The target was the bacterial tRNA threonylcarbamoyladenosine biosynthesis protein TsaE.

Target sequence: MIVFKQSLKISKEIYKSNSPSQTQKIAAGLAAKIKSGVIALTGSLGAGKTTFTQGFAKGLGITEKVASPTFMLIRQHPIPKLEKNLYHIDLYRLEDPIDIKSLGIEEIINNPENLSLIEWAEKIKDQLPQNTIFVNIKIIAGEKRVIEVESGLV

Starting nanobody (VHH), numbered sequentially along the chain: QVQLQESGGGLVQAGGSLRLSCAASGRTDSIRVMGWFRQAPGKEREFVAAIFFNTGSTKYVDSVKGRFTISRDNSKNTVYLEMNSLKPEDTAVYYCGAYVFSSSSGTTVEIEYYWGQGTQVTVSS

Modelled complex:
Amino acid sequence: MIVFKQSLKISKEIYKSNSPSQTQKIAAGLAAKIKSGVIALTGSLGAGKTTFTQGFAKGLGITEKVASPTFMLIRQHPIPKLEKNLYHIDLYRLEDPIDIKSLGIEEIINNPENLSLIEWAEKIKDQLPQNTIFVNIKIIAGEKRVIEVESGLV
Amino acid sequence: QVQLQESGGGLVQAGGSLRLSCAASGRTDSIRVMGWFRQAPGKEREFVAAIFFNTGSTKYVDSVKGRFTISRDNSKNTVYLEMNSLKPEDTAVYYCGAYVFSSSSGTTVEIEYYWGQGTQVTVSS
């Protein structure tokens, strides 16, 4: 097997954050690079997934308030400069895959032109597109976080 | 295009029962979920109950489990909230909500949330 000619390319970047504002700055920087596809947020409760989402939306130029969509599980936010929406999906309160499917999430995430940011994405890991960008937020201590961003060719 | 009309609110003694109704009209074939939210004075709107149209699955906030039942009419455009063993803490304006999802021509999706005007439920001790 010719490893260098056929190797899978995986990009992994690690960021350190000492505050919610630093988490938002990291997220805004990623929003400058990522204009389509699926961003899968993972991490424990209170890790800062919604803080990340707010920074990402701000980096896209979205001015309306972005909050976790509690029971309103999917929200769309117009992106002013791209003539398309950010789809913010929060799976925290859903456990049954059949209920998740009934919301139309597959139709959103399987369109490569859409931009989706999914909190608690581990609940649908097997349904995510192959080119999904994974963002894992780890609590270190206090407000300190490690944010791991992994994207791969599949 | 979806209109929601609530009815059935009112004043009731603690321990009593009420049934709320929410009739949906207009473009109803794209409704995926309907449910109830409530807002007490000085508090944020909170989720109460929902029913998923495709599966019939129901969800409830913990404080109402075993006392409230959400159900759907045979017409599939009306949902009910049967509220039993009512407590003064259940006093709120109750809002019906609908989650609408549609996609057209393979690429465009539309996500809409529709709300009723609310119906007052008052539980006296």
């Amino acid at each position: 097997m010719i490893v260098f000619k056929q190797s899978l390319k995986i990009s992994k970047e690690i960021y350190k954050s000492n505050s919610p504002s630093q988490t938002q700055k990291i997220a805004a920087g990623l929003a400058a690079k990522i204009k389509s596809g699926v961003i899968a947020l993972t991490g424990s409760l209170g890790a800062g997934k919604t803080t990340f989402t707010q920074g990402f939306a701000k980096g896209l130029g979205i001015t309306e308030k972005v909050a976790s969509p509690t029971f309103m599980l999917i929200r769309q936010h117009p992106i002013p400069k791209l003539e398309k929406n950010l789809y913010h999906i929060d799976l925290y309160r859903l456990e049954d895959p059949i209920d998740i499917k009934s919301l139309g999430i597959e139709e959103i995430i399987n369109n490569p032109e859409n931009l989706s940011l999914i909190e608690w994405a581990e609940k649908i890991k097997d349904q995510l597109p192959q080119n999904t960008i994974f963002v894992n937020i780890k609590i270190i201590a206090g407000e300190k976080r490690v944010i791991e961003v992994e994207s791969g060719l599949v | 295009q979806v209109q929601l009309q609530e009815s059935g609110g009112g004043l009731v003694q603690a321990g009593g029962s009420l049934r709320l109704s929410c009739a949906a009209s207009g473009r109803t074939d794209s409704i995926r979920v309907m449910g109830w939210f409530r807002q007490a004075p000085g508090k944020e709107r909170e989720f109460v109950a929902a029913i998923f149209f495709n599966t019939g699955s129901t969800k409830y906030v913990d404080s109402v489990k075993g006392r409230f039942t959400i159900s759907r009419d045979n017409s599939k455009n009306t949902v009910y909230l049967e509220m039993n063993s009512l407590k003064p803490e259940d006093t709120a304006v109750y809002y019906c909500g609908a989650y609408v999802f549609s996609s057209s021509s393979g690429t465009t999706v539309e996500i809409e949330y529709y709300w009723g005007q609310g119906t007052q439920v008052t539980v006296s001790s």

All structures and changes in binding described here came from prediction, not measurement.

## Mutant 1: position 57

The mutation p.Ser57Arg, in CDR2, gave a predicted gain in binding over the starting nanobody. Serine had hydrogen-bonded to TsaE Asp99, whereas arginine formed salt bridges with both Asp96 and Asp99. A long, positive side chain probably suited this acidic patch well enough to offset losses nearby, including the hydrogen bond from the binder's Thr55. This mutant became the template, the design on which further mutations were made and judged.

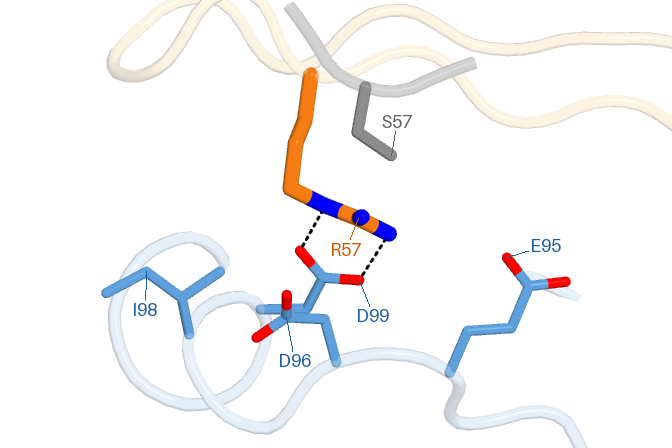
The p.Ser57Arg site, with the old side chain in gray, the new one in orange, and target residues Glu95, Asp96, Ile98 and Asp99 in blue. Here and below, any dashes link polar atoms that lie close in one sampled model; the description keeps to bonds found in a majority of the models.

## Mutant 2: positions 101 and 111

Together, p.Phe101Tyr and p.Ile111Val in CDR3 were predicted to impair binding. Tyrosine added a hydrogen bond to TsaE Glu107 but lost phenylalanine's contact with Gly104. Isoleucine had rested against the target's Ile74, Tyr87 and Ile108, while the shorter valine only grazed Ile74 and Gln76. The binder also shifted, and the new bond apparently did not repay the lost packing. The template stayed unchanged.

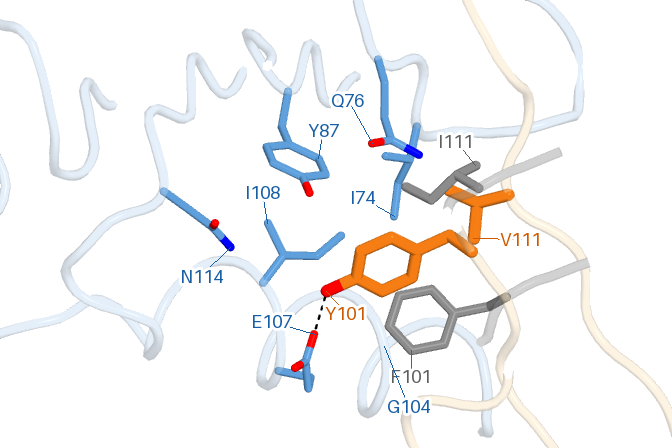
Mutations p.Phe101Tyr and p.Ile111Val with TsaE Ile74, Tyr87, Gly104 and Glu107.

## Mutant 3: positions 110 and 111

Pairing p.Glu110Asn with p.Ile111Val had a positive predicted effect. Glutamate had made no stable contact, and asparagine only brushed TsaE Gln76. Valine gave up the target's Tyr87 and Ile108, but this time settled against Ile74 and Gln76, with a backbone hydrogen bond to the latter.

Removing a negative charge near an acidic surface may have helped, although neither mutation was tested alone. The effect of valine seemed to depend on its context. Both mutations entered the template.

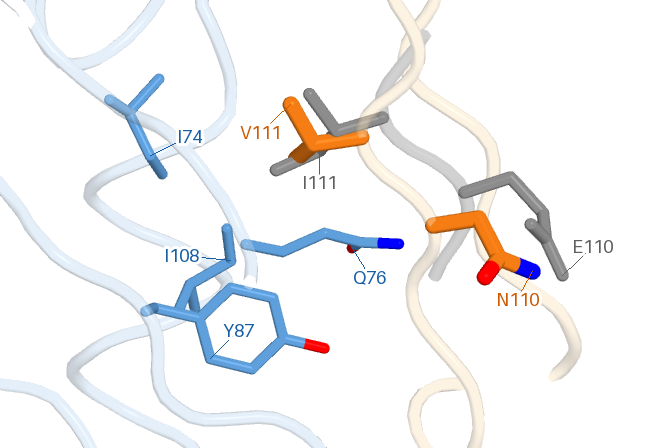
Mutations p.Glu110Asn and p.Ile111Val with TsaE Ile74, Gln76, Tyr87 and Ile108.

## Mutant 4: position 52

A predicted loss followed p.Phe52Tyr in CDR2. Both rings lay against TsaE Asp99, Ser102 and Leu103, so the contacts did not explain the difference. The added hydroxyl may have been costly to shield from water without a bonding partner. Phenylalanine was retained.

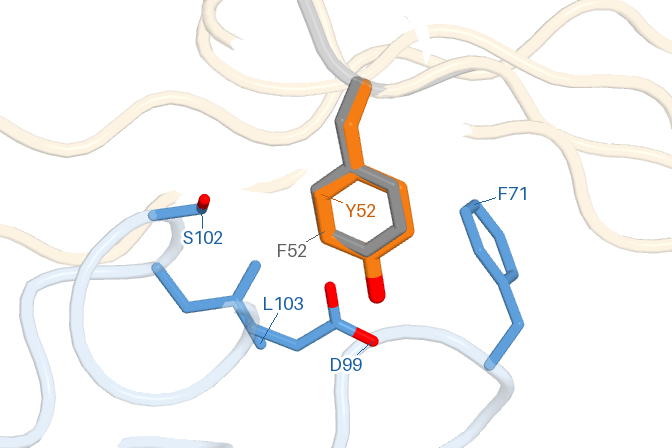
The p.Phe52Tyr site beside TsaE Phe71, Asp99, Ser102 and Leu103.

## Mutant 5: positions 32 and 101

Combining p.Arg32His in CDR1 with p.Phe101Met produced a large predicted loss. Histidine did not reproduce arginine's hydrogen bond to the backbone of TsaE Ser102. Methionine kept contact with the target's Gly104 but not with Glu107 or Ile108.

Elsewhere, the binder's Thr107 gained a backbone hydrogen bond to TsaE Asn111, and its Val111 parted from TsaE Ile74. Either mutation could have driven the result, and neither was kept.

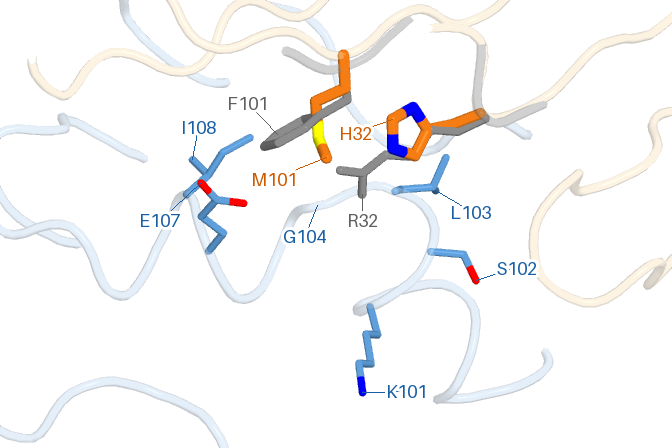
Mutations p.Arg32His and p.Phe101Met with TsaE Ser102, Gly104, Glu107 and Ile108.

## Mutant 6: positions 35 and 109

The mutant carrying p.Gly35Tyr in CDR1 and p.Val109Met in CDR3 was predicted to bind better. Glycine had offered no lasting contact, whereas tyrosine reached TsaE Met72. Methionine preserved valine's backbone hydrogen bond to the target's Tyr87 and its contact with Ile108, and extended to Glu107. The binder's Val111 also gained packing against TsaE Tyr87.

The larger side chains plausibly filled unused space, though their contributions could not be separated. Both were carried forward in the template.

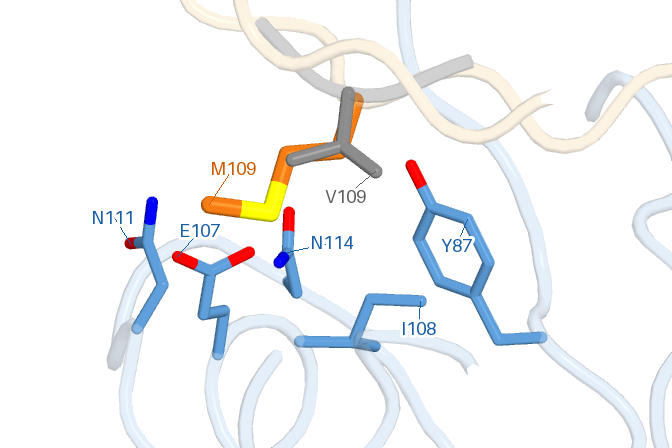
The p.Val109Met site beside TsaE Tyr87, Glu107 and Ile108.

## Mutant 7: position 32

On its own, p.Arg32Gly was predicted to impair binding severely. The hydrogen bond to the backbone of TsaE Ser102 disappeared, and other contacts rearranged. The binder's Val33 gained contact with the target's Ser102 and Leu103, but its Phe52 lost Leu103 and its Val111 lost Ile74. This single mutation suggested that arginine helped seat the surrounding interface, though glycine's flexibility may also have loosened CDR1. The template kept arginine.

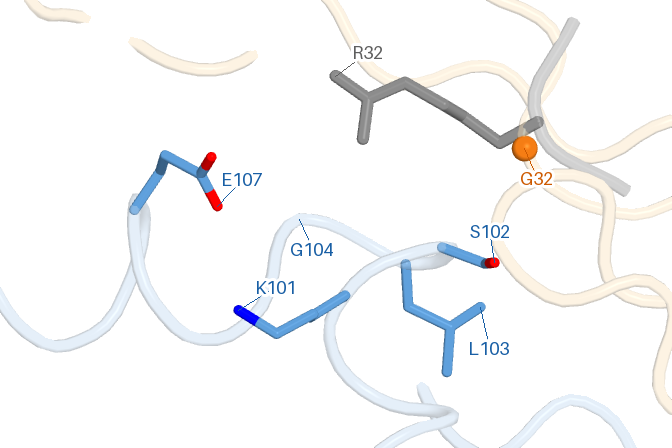
The p.Arg32Gly site beside TsaE Lys101, Ser102 and Leu103.

## Mutant 8: positions 54 and 101

For p.Asn54Leu in CDR2 with p.Phe101Trp, the predicted effect was negative. Leucine lay against TsaE Lys101 and Ser102, but its nonpolar side chain could not replace asparagine's hydrogen bond to Ser102. Tryptophan reached the same target residues as phenylalanine, and the binder's Arg32 lost its bond to the Ser102 backbone. Weaker polar anchoring at that serine was a plausible cause, and the pair was dropped.

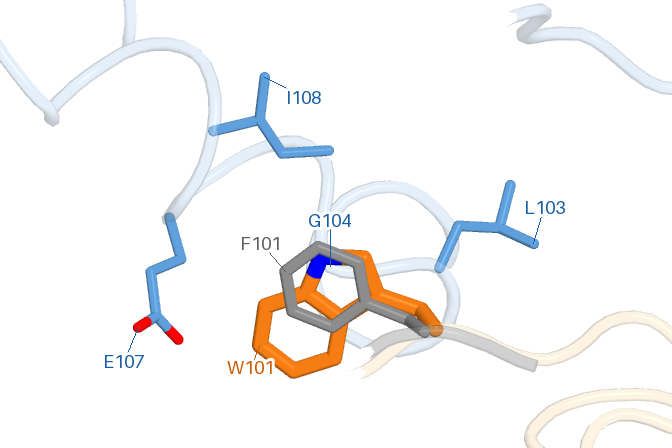
The p.Phe101Trp site beside TsaE Leu103, Gly104, Glu107 and Ile108.

## Mutant 9: positions 32 and 99

Introducing p.Arg32His alongside p.Tyr99Leu in CDR3 led to a large predicted loss. The nanobody adopted a different pose, with histidine against TsaE Glu107 and the bond to Ser102 gone. Tyrosine had contacted the target's Ile74 and Leu103 and hydrogen-bonded to the Leu103 backbone, while leucine merely rested on Leu103 and Gly104. The lost bonds had probably helped orient the binder. Neither mutation was adopted.

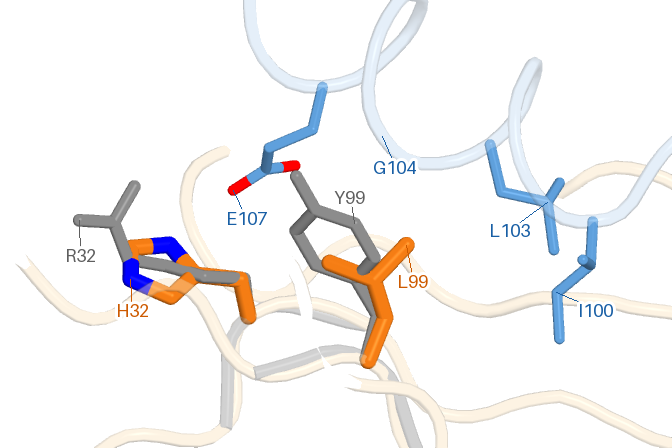
Mutations p.Arg32His and p.Tyr99Leu near TsaE Leu103, Gly104 and Glu107, with the old binder superimposed on the new pose.

## Mutant 10: position 55

The CDR2 mutation p.Thr55Arg was predicted to impair binding. Threonine had made only glancing contact with TsaE Ile98 and Ser102, and arginine found no stable partner. Meanwhile, the binder's Arg57 lost its salt bridge to TsaE Asp96, and its Asn54 lost packing against Ser102. Another bulky cation may have crowded or repelled Arg57. Threonine stayed.

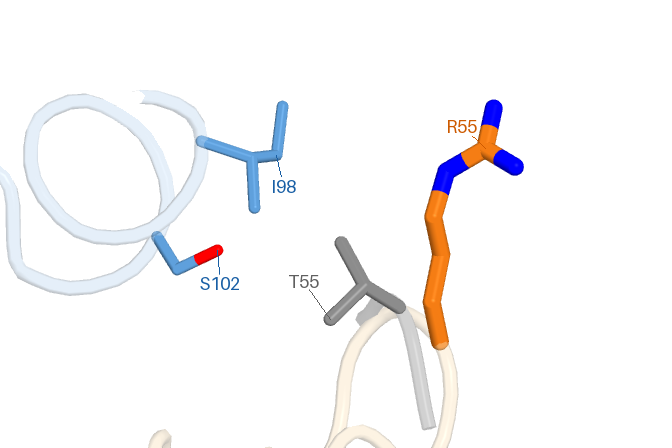
The p.Thr55Arg site beside TsaE Ile98 and Ser102.

## Mutant 11: positions 33 and 113

With p.Val33Trp in CDR1 and p.Tyr113Asp in CDR3, the predicted effect was strongly negative. Tryptophan pressed against TsaE Met72 and Leu103, where valine had only skimmed Leu103. Aspartate, however, lost tyrosine's hydrogen bonds to the target backbone at Met72 and Ile74, along with most of its Met72 packing. The binder's Trp115 also lost TsaE Met72, and its Val111 lost Tyr87. These losses probably outweighed any benefit from the new ring, and the template was retained.

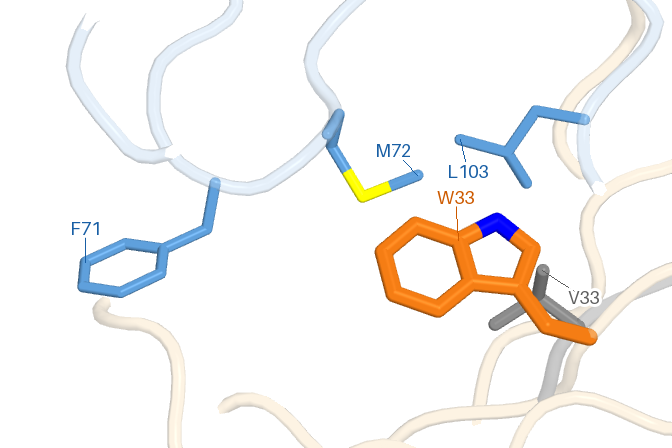
The p.Val33Trp site beside TsaE Phe71, Met72 and Leu103.

## Mutant 12: position 59

The CDR2 mutation p.Lys59Asn left predicted binding essentially unchanged. Lysine had hydrogen-bonded to the backbone of TsaE Arg93 and lain against Glu95, whereas asparagine made only faint contact with Phe71 and Glu95. Lysine's contacts apparently added little, as can happen when water competes for polar groups. With no predicted advantage, the mutation was not kept.

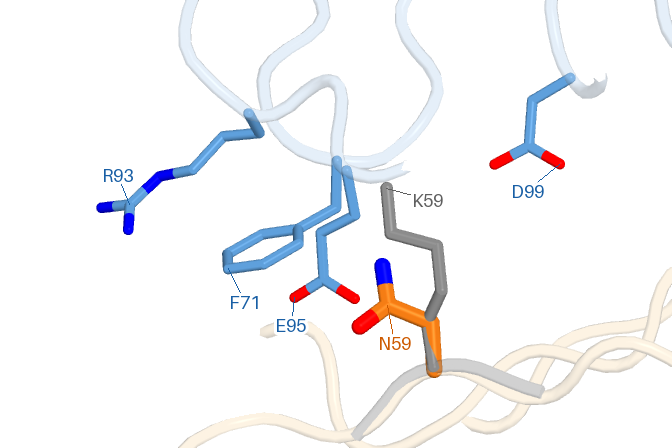
The p.Lys59Asn site beside TsaE Phe71, Arg93 and Glu95.

## Mutant 13: positions 101 and 113

The pair p.Phe101Ile and p.Tyr113Asn brought a steep predicted loss. Isoleucine held on to TsaE Gly104 and Ile108 but not Glu107. Asparagine kept a hydrogen bond to the target's Ile74 backbone and touched Leu73, but let go of Met72. The binder's Phe37 also lost Met72, and its Lys59 lost Arg93 and Glu95. Smaller side chains seemed unable to cover the surface that the rings had spanned, although neither could be blamed alone. Both were discarded.

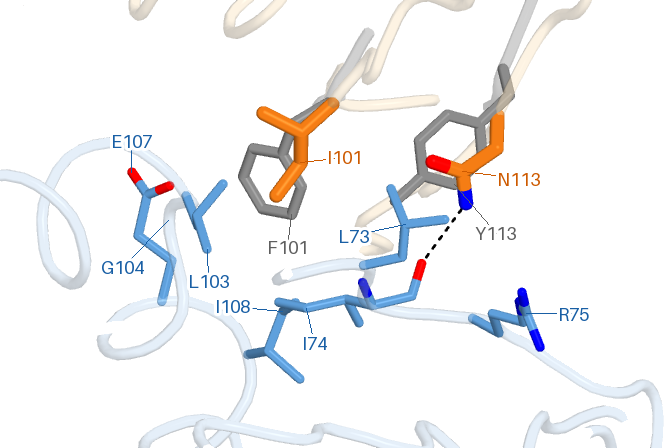
Mutations p.Phe101Ile and p.Tyr113Asn with TsaE Leu73, Ile74, Gly104, Glu107 and Ile108.

## Mutant 14: positions 35 and 101

Making p.Tyr35Arg and p.Phe101Leu together was predicted to impair binding greatly. In the template, tyrosine had covered TsaE Met72, and phenylalanine had covered Gly104, Glu107 and Ile108. The mutant could not be placed reliably on the target, so its contacts were unknown. A charge beside nonpolar Met72 was one possible liability. The template stood.

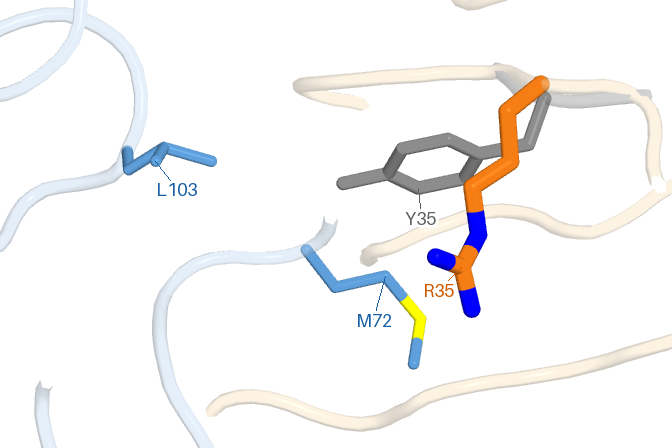
The p.Tyr35Arg site near TsaE Met72 and Leu103, with the mutant superimposed on the template's pose.

## Mutant 15: positions 107 and 110

In CDR3, p.Thr107Phe with p.Asn110Ile gave a predicted loss. Threonine had lightly touched TsaE Asn114, as asparagine had Gln76 and Asn85. Neither replacement made a lasting contact, and the binder's Val111 lost TsaE Ile74. This polar edge of the target appeared to offer little to hydrophobic side chains, and the pair was set aside.

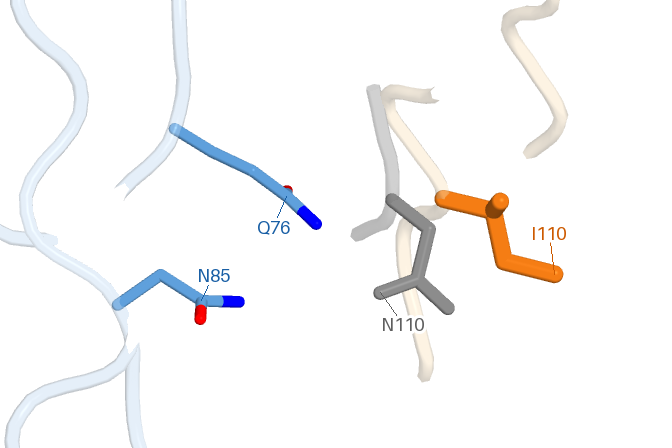
The p.Asn110Ile site beside TsaE Gln76 and Asn85.

## Mutant 16: positions 52 and 111

Combining p.Phe52Arg with the reversion p.Val111Ile had a strongly negative predicted effect. Phenylalanine had sat against TsaE Asp99, Ser102 and Leu103, and valine against Ile74, Gln76 and Tyr87. No trustworthy arrangement emerged for the mutant, leaving no new contacts to interpret. Exchanging a ring for a charge was the more drastic change, but its role was not isolated. Neither mutation was retained.

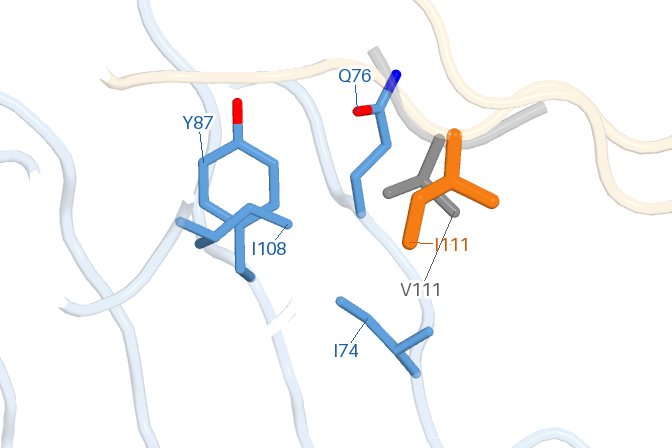
The p.Val111Ile site near TsaE Ile74, Gln76 and Tyr87, with the mutant superimposed on the template's pose.

## The final design and what TsaE favored

Mutant 6 was the best design overall, with a large predicted gain over the starting nanobody. It carried p.Gly35Tyr, p.Ser57Arg, p.Val109Met, p.Glu110Asn and p.Ile111Val.

Final sequence: QVQLQESGGGLVQAGGSLRLSCAASGRTDSIRVMYWFRQAPGKEREFVAAIFFNTGRTKYVDSVKGRFTISRDNSKNTVYLEMNSLKPEDTAVYYCGAYVFSSSSGTTMNVEYYWGQGTQVTVSS

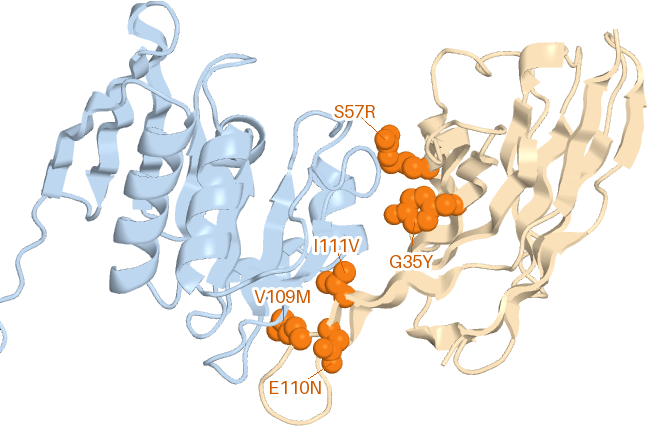
The final complex, with TsaE in pale blue, the nanobody in pale orange, and side chains that differ from the start as orange spheres.

The predictions favored aromatic cover for the target's nonpolar surface. The binder's Tyr35, Phe37, Tyr113 and Trp115 gathered around TsaE Met72, and its Phe47 met Phe71. Along the target stretch from Asp99 to Ile108, phenylalanine was preferred at binder positions 52 and 101, although position 101 was never mutated alone. The binder's nonpolar Met109 and Val111 combined packing with backbone hydrogen bonds to TsaE Tyr87 and Gln76, respectively.

Polar side chains were favored where they reached a suitable partner. In the final model, the binder's Arg57 formed salt bridges with TsaE Glu95, Asp96 and Asp99. Its Arg32, Tyr99 and Tyr113 hydrogen-bonded to the target backbone, and its Asn54 to TsaE Ser102. Position 59 was more forgiving, accepting lysine or asparagine.

In the binder, the predictions argued against removing the Arg32 side chain, adding a hydroxyl to Phe52 or placing another arginine at position 55. Less directly, through paired mutations, they also disfavored giving up the rings at 35, 99, 101 and 113, or putting hydrophobic side chains at 54, 107 and 110.